The target is an iron-containing alcohol dehydrogenase from Gammaproteobacteria.

Target sequence: GYVHSMAHQLGGVYDLAHGLCNAILLAEVSHFNAKQVPERFVDIAKAMGIDTAAMTQEQAVNAALEAIDGLSAAVGTKQRLADLGVTEDKLAFMAQNALNDACSLTNPRKASLEEIVAIFKARM

Starting binder: MSLEEAAKEFADYVAEHQSKKEAEELRRKMLEKGFSKHEFLGSILILEVEPDFYYFLRYVFLGKN

Predicted complex (target, then binder):
Amino acid sequence: GYVHSMAHQLGGVYDLAHGLCNAILLAEVSHFNAKQVPERFVDIAKAMGIDTAAMTQEQAVNAALEAIDGLSAAVGTKQRLADLGVTEDKLAFMAQNALNDACSLTNPRKASLEEIVAIFKARM
Amino acid sequence: MSLEEAAKEFADYVAEHQSKKEAEELRRKMLEKGFSKHEFLGSILILEVEPDFYYFLRYVFLGKN
């Protein structure tokens, strides 16, 4: 999906470790995808032991996304892209190449160029 | 379900859908890091929605890029 295709761009342009880039992008891309498949994120929340019985769908989705973000923080992958040398002037270039990457075809929610740029910016 | 059963379910999922050869080491490393049964079960569901989560697990627990 977009995590993988965007991570390819960061690795190619800035020589960043592929696994680190996936870890940095996972939560933000998951937030984007949750708008297309919110029921799947409710299932994640339940599997993680969150009591969703009194929650709205939006609340349960947000709880799942917070748990995913917590996994990243617990293992030290909450680094910011700007601190790793990523610059805003290349975001549109990387976003277009990510959208053209075959790995993007499996992403559950289709993004515009501007939406991919916004995901990168959210992690700057 | 016990922690051991959840970890086994996770490893079985990884072996079937991601990597047969990495599944057992991943299970073991995640147990050593103190993953709960809910974190194992949650990880299965995350992999179903976001398969690229596998690259996170490989990096963090196996030291692979």

All structures and binding effects here are computed, not measured, and could be mistaken.

The first step is E50W, in a binder loop where glutamate hydrogen-bonds to the target's N33. With this substitution, the complex is predicted to be far less stable. The tryptophan lies against target V3, L26, V29 and S30, but the hydrogen bond disappears and binder V49 loses target I44. The large ring probably disturbs the surrounding fit, and E50 stays.

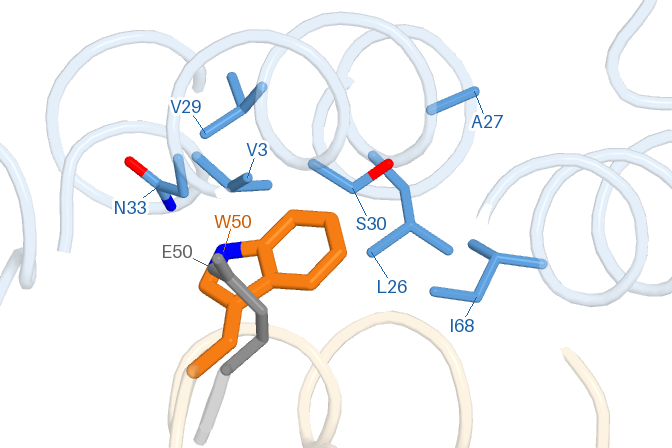
E50W near target V3, L26 and N33, with the old side chain gray, the new one orange and target residues blue. Only one of the repeated predictions is pictured each time, with dashes for its possible hydrogen bonds; the description keeps to bonds found in a majority of the models.

Next, L45V shortens a side chain on the binder's third helix that rests on target D43, I44 and A47. Relative to the start, predicted binding improves. Valine keeps the same partners, although binder L41 loses target A47. A compact side chain may sit more comfortably against this target helix. L45V is carried forward.

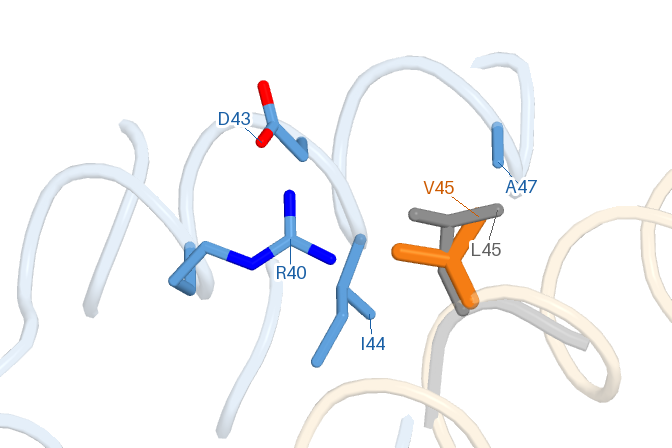
L45V beside target D43, I44 and A47.

G42L and N65F come together. G42, in the third helix, only grazes target A47 and M48, while N65, at the binder's tail, touches target A17. The prediction is a large loss of affinity. No reliable bound arrangement emerges, so contacts cannot tell us which substitution is responsible. Neither is kept.

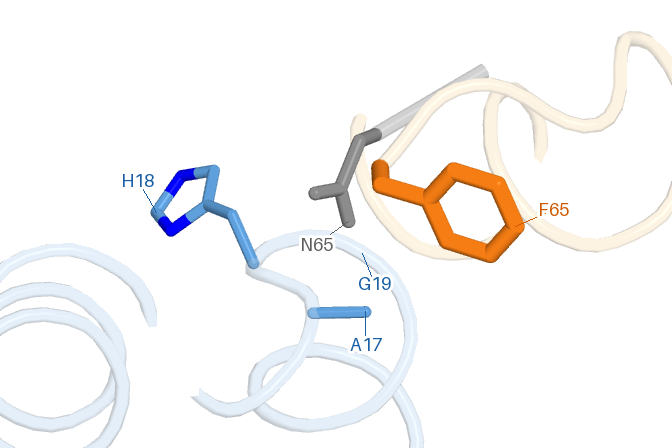
N65F with target A17, H18 and G19.

G42L is then paired with D52G. In the binder's fourth helix, D52 touches target V3 and H4 and hydrogen-bonds to the backbone of G1 and H4. This complex is expected to form much less readily. L42 reaches target M48, but G52 hardly meets the target, and binder V45 and I46 lose some packing. Glycine may loosen the helix, or leucine may displace its neighbours. Both are dropped.

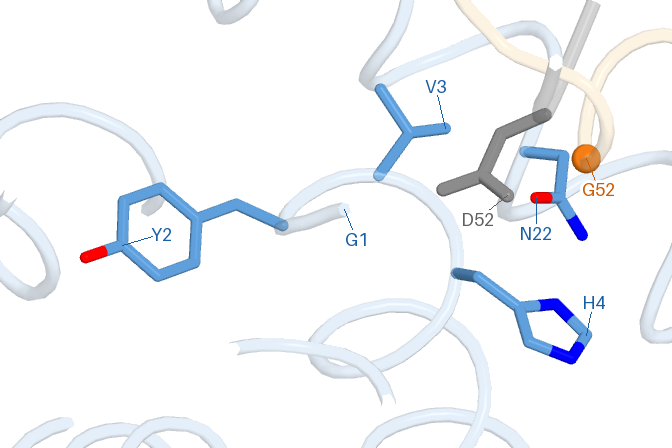
D52G with target G1, V3, H4 and N22.

N65D puts a negative charge on the tail residue that touches target A17. It leaves predicted binding about the same. The aspartate adds packing on target H18 and hydrogen bonds to the backbone of H18 and G19, but the cost of taking a charge out of water may cancel the benefit. N65 stays.

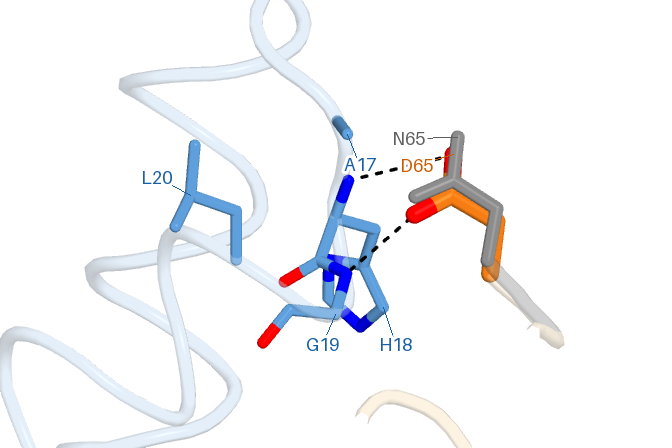
N65D beside target A17, H18 and G19.

D52A and F56L both change the fourth helix, where D52 bonds to the target backbone and F56 lies across target A23, L26, S72 and V75. With both, the modelled complex is more stable. A52 still touches target V3 and H4, while L56 keeps only A23. Binder E50 trades its bond to target N33 for packing on V3 and L26, and binder E48 gains a backbone hydrogen bond to target R40. Smaller nonpolar side chains may let the helix settle better, though neither can take the credit alone. Both join L45V in the best design so far.

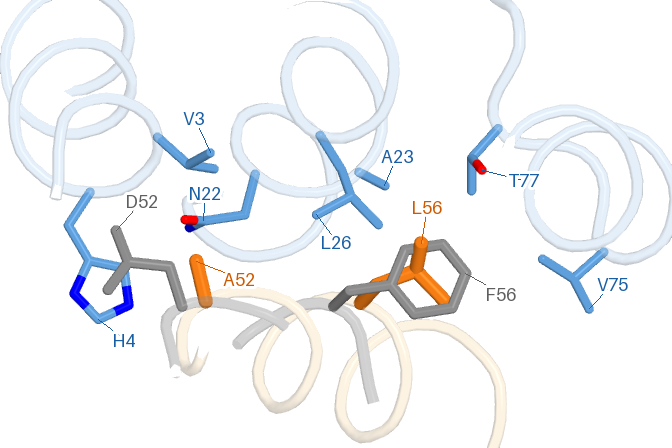
D52A and F56L among target V3, H4, A23, L26 and V75.

E50W returns in this new setting, where the glutamate rests on target V3 and L26. Against the best design so far, predicted binding deteriorates sharply. The variant cannot be placed on the target with confidence. Tryptophan again seems too bulky here and is discarded.

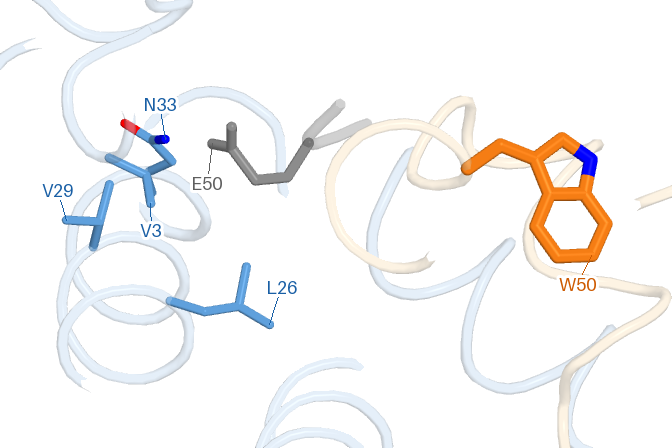
E50W laid onto the earlier design's pose, near target V3, L26 and N33.

G42A adds a methyl group where glycine skims target A47 and M48, and A52D restores aspartate where alanine touches target V3 and H4. The computed outcome is a large drop in affinity. A42 packs against A47 and M48, and D52 regains its bonds to the target backbone, but binder E48 loses its bond to target R40. Burying the charge or crowding position 42 could be to blame. The pair is set aside.

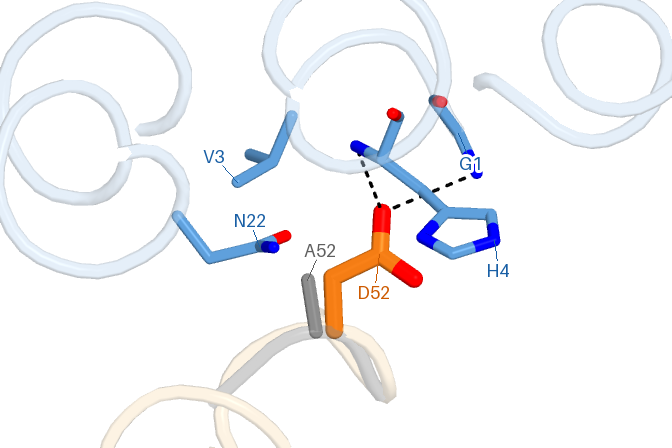
A52D with target G1, V3 and H4.

N65W places a large aromatic ring at the tail, where asparagine meets target A17. The complex is predicted to form far less readily. Tryptophan touches both L16 and A17 of the target, so the contacts alone do not explain the loss. This target loop may favor a small polar neighbour, and N65 remains.

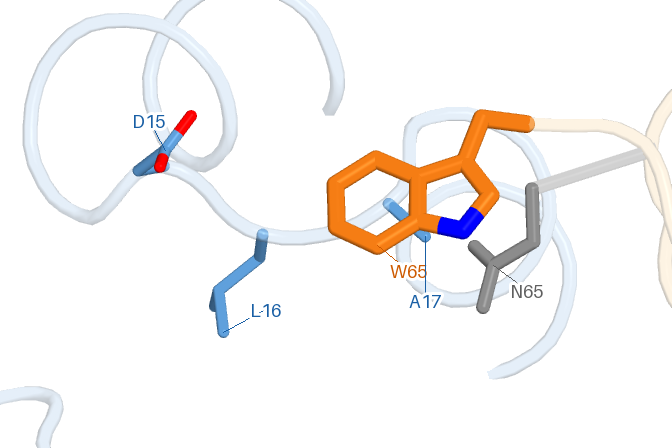
N65W beside target D15, L16 and A17.

H38V replaces a third-helix histidine that leans on target M48 and G49. It greatly weakens predicted binding. Valine holds M48 but not G49, and the bond from binder E48 to target R40 goes. A branched, nonpolar side chain may suit this spot poorly, and it is not kept.

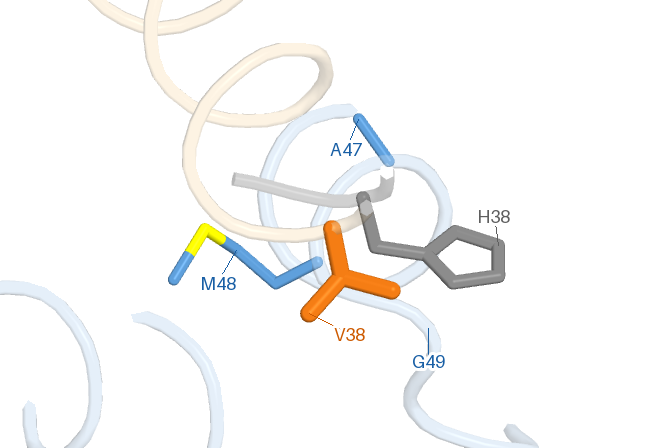
H38V near target A47, M48 and G49.

Y55D and F61D swap fourth-helix aromatics for acids. Y55 contacts target H4, H18 and N22, and F61 contacts target V75. With these substitutions, the complex is expected to be much less stable. No dependable pose is found. Trading broad rings for short charged groups plausibly removes useful packing, though the effects cannot be separated. Both rings stay.

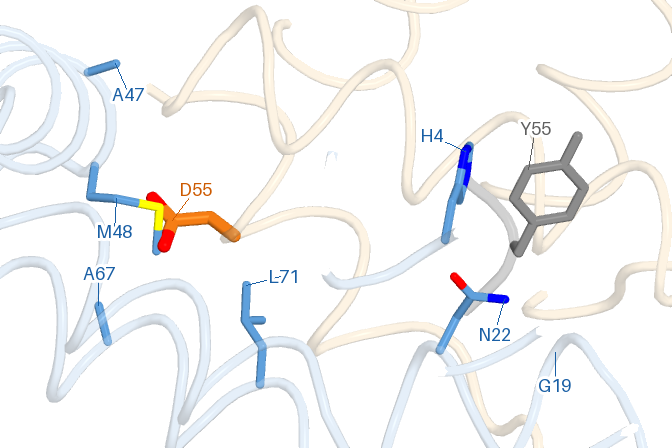
Y55D laid onto the earlier design's pose, with target H4, G19 and N22.

The next step combines E39P, at a third-helix position brushing target M48 and L71, with E50D, in the loop against target V3 and L26. Compared with the best design so far, modelled binding deteriorates badly. The contacts say little, as D50 keeps the same partners and P39 still brushes M48. Proline may strain the helix, or aspartate may be too short. Neither is retained.

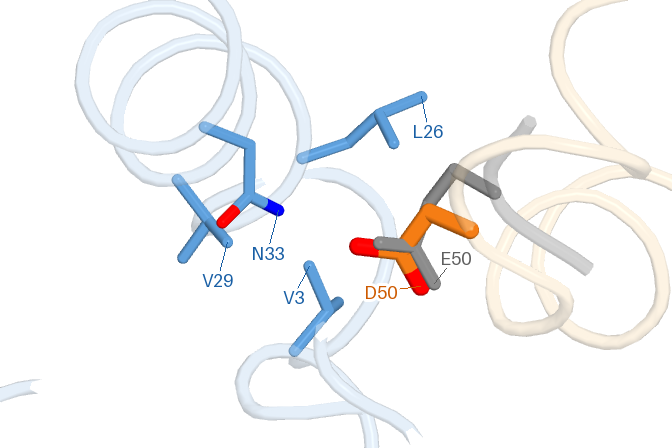
E50D with target V3, L26, V29 and N33.

E48D shortens the third-helix residue whose backbone bonds to target R40, while E50K reverses the charge beside target V3 and L26. A large loss of affinity is predicted. D48 has no lasting contact with the target, and K50 keeps only L26. Either loss could matter, as could the new positive charge, and both substitutions are dropped.

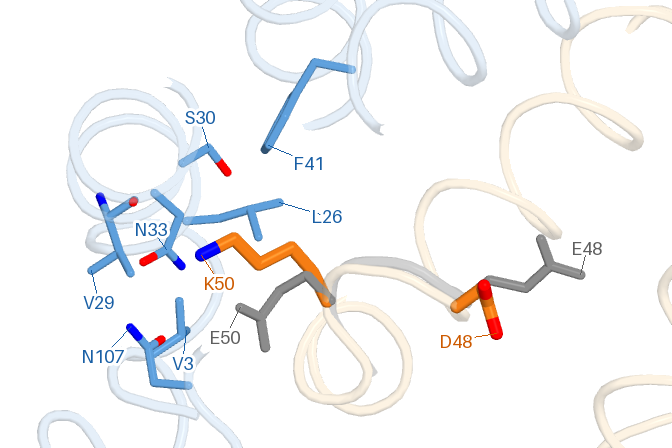
E48D and E50K with target V3, L26, N33 and F41.

P51M changes a proline at the start of the fourth helix that makes no sustained target contact. The complex is expected to form less readily. Methionine also finds no steady partner, though binder E39 now rests on target L71. Proline may help by fixing the turn into the helix, and it stays.

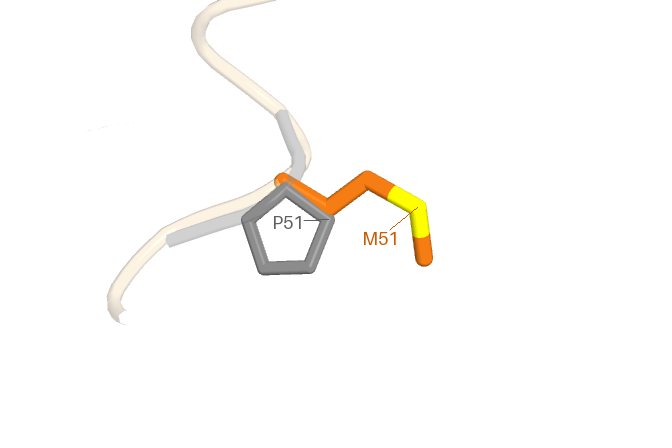
P51M, with no target residue close enough to be drawn.

H38N and E39V alter neighbours in the third helix, where H38 touches target M48 and G49 and E39 grazes target M48 and L71. Together they strengthen predicted binding. N38 keeps M48 and V39 only skims L71, so the contacts offer no clear reason. H38V also lost G49, which suggests that contact is not decisive. A small polar residue at 38 or the removal of charge at 39 may help. Both are carried forward.

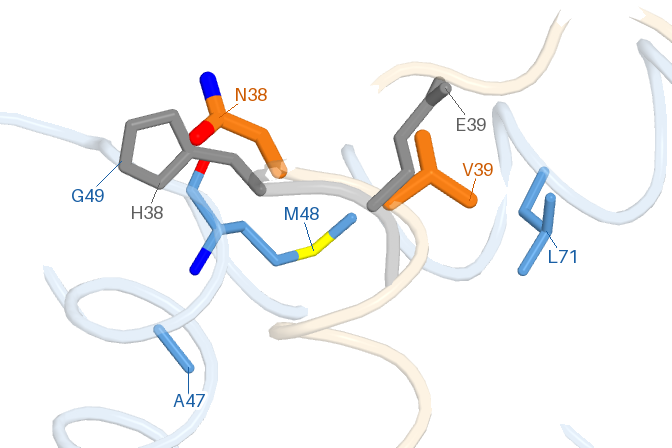
H38N and E39V near target M48, G49 and L71.

I46D and E50D follow. I46, in the third helix, nestles against target I44 and I68, and E50 lies on target V3 and L26. With both aspartates, the computed complex is far less stable. It has no convincing bound pose. A charge facing isoleucines is probably costly, but E50D may contribute too. Both are rejected.

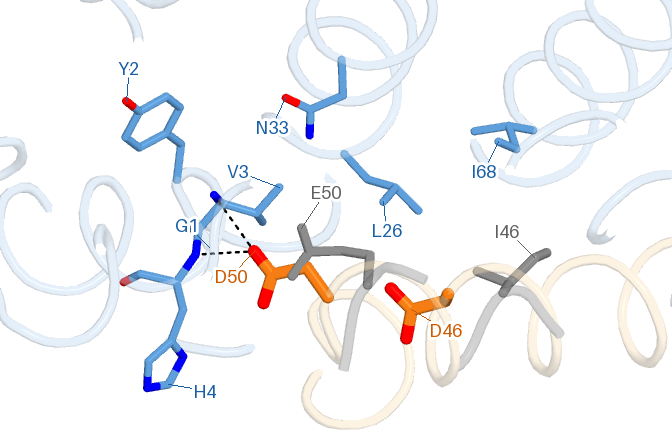
I46D and E50D with target V3, L26, N33 and I68.

G42M enlarges the glycine that skims target A47 and M48, while Y55T shrinks the tyrosine on target H4, H18 and N22. The pair leaves predicted binding roughly unchanged. M42 reaches a hydrophobic patch of target I44, M48, A67 and L71, while T55 keeps only N22. Binder K33 gains a bond to the backbone of target A74, and binder E48 loses its bond to target R40. Gains and losses may balance, and the pair is not adopted.

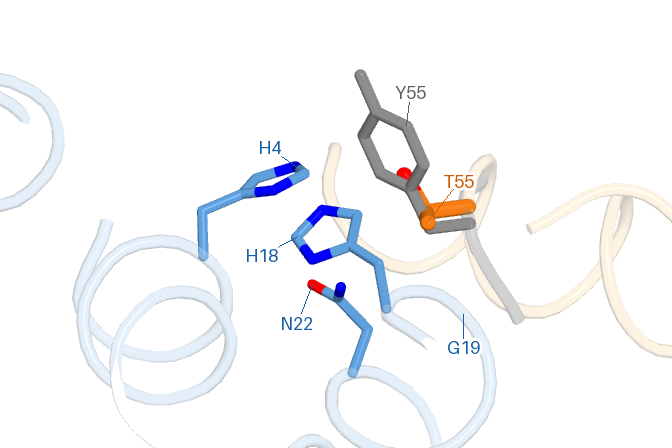
Y55T beside target H4, H18 and N22.

The best design overall carries H38N, E39V, L45V, D52A and F56L. It is predicted to bind far better than the start, with a confidently modelled interface.

Final binder: MSLEEAAKEFADYVAEHQSKKEAEELRRKMLEKGFSKNVFLGSIVILEVEPAFYYLLRYVFLGKN

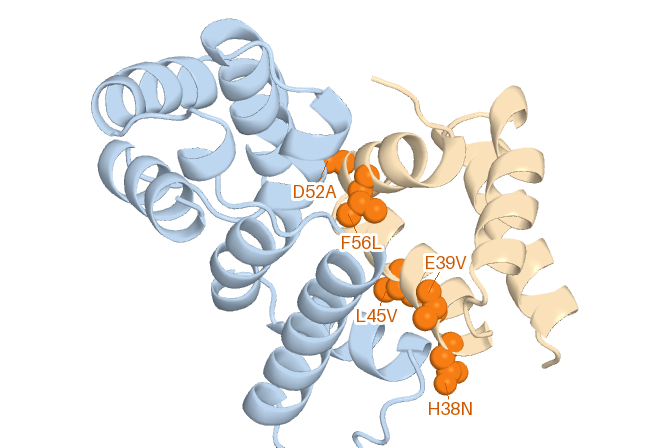
The final complex, with the target pale blue, the binder pale orange and side chains that differ from the start as orange spheres.

Against this target, the predictions favor a largely nonpolar face built from the binder's third and fourth helices. V45, I46 and V49 cover the area around target I44, with valine preferred to leucine at 45. Binder F35, F53 and V60 cover target L26, L71 and V75 between them, while binder Y55 and Y59 lie along the target stretch from A17 to N22. Small nonpolar A52 with L56 is favored as a pair, as is polar N38 with V39. Between the helices, the predictions favor keeping E50 and P51, and at the tail a small polar residue.

They disfavor tryptophan at 50 or 65, valine alone at 38, and the combinations that put aspartate in place of I46 or of Y55 and F61. Position 42 remains unsettled, since it only ever changes alongside another residue. Extra hydrogen bonds or larger side chains do not reliably improve predicted binding here, and compact residues that fit tend to fare better.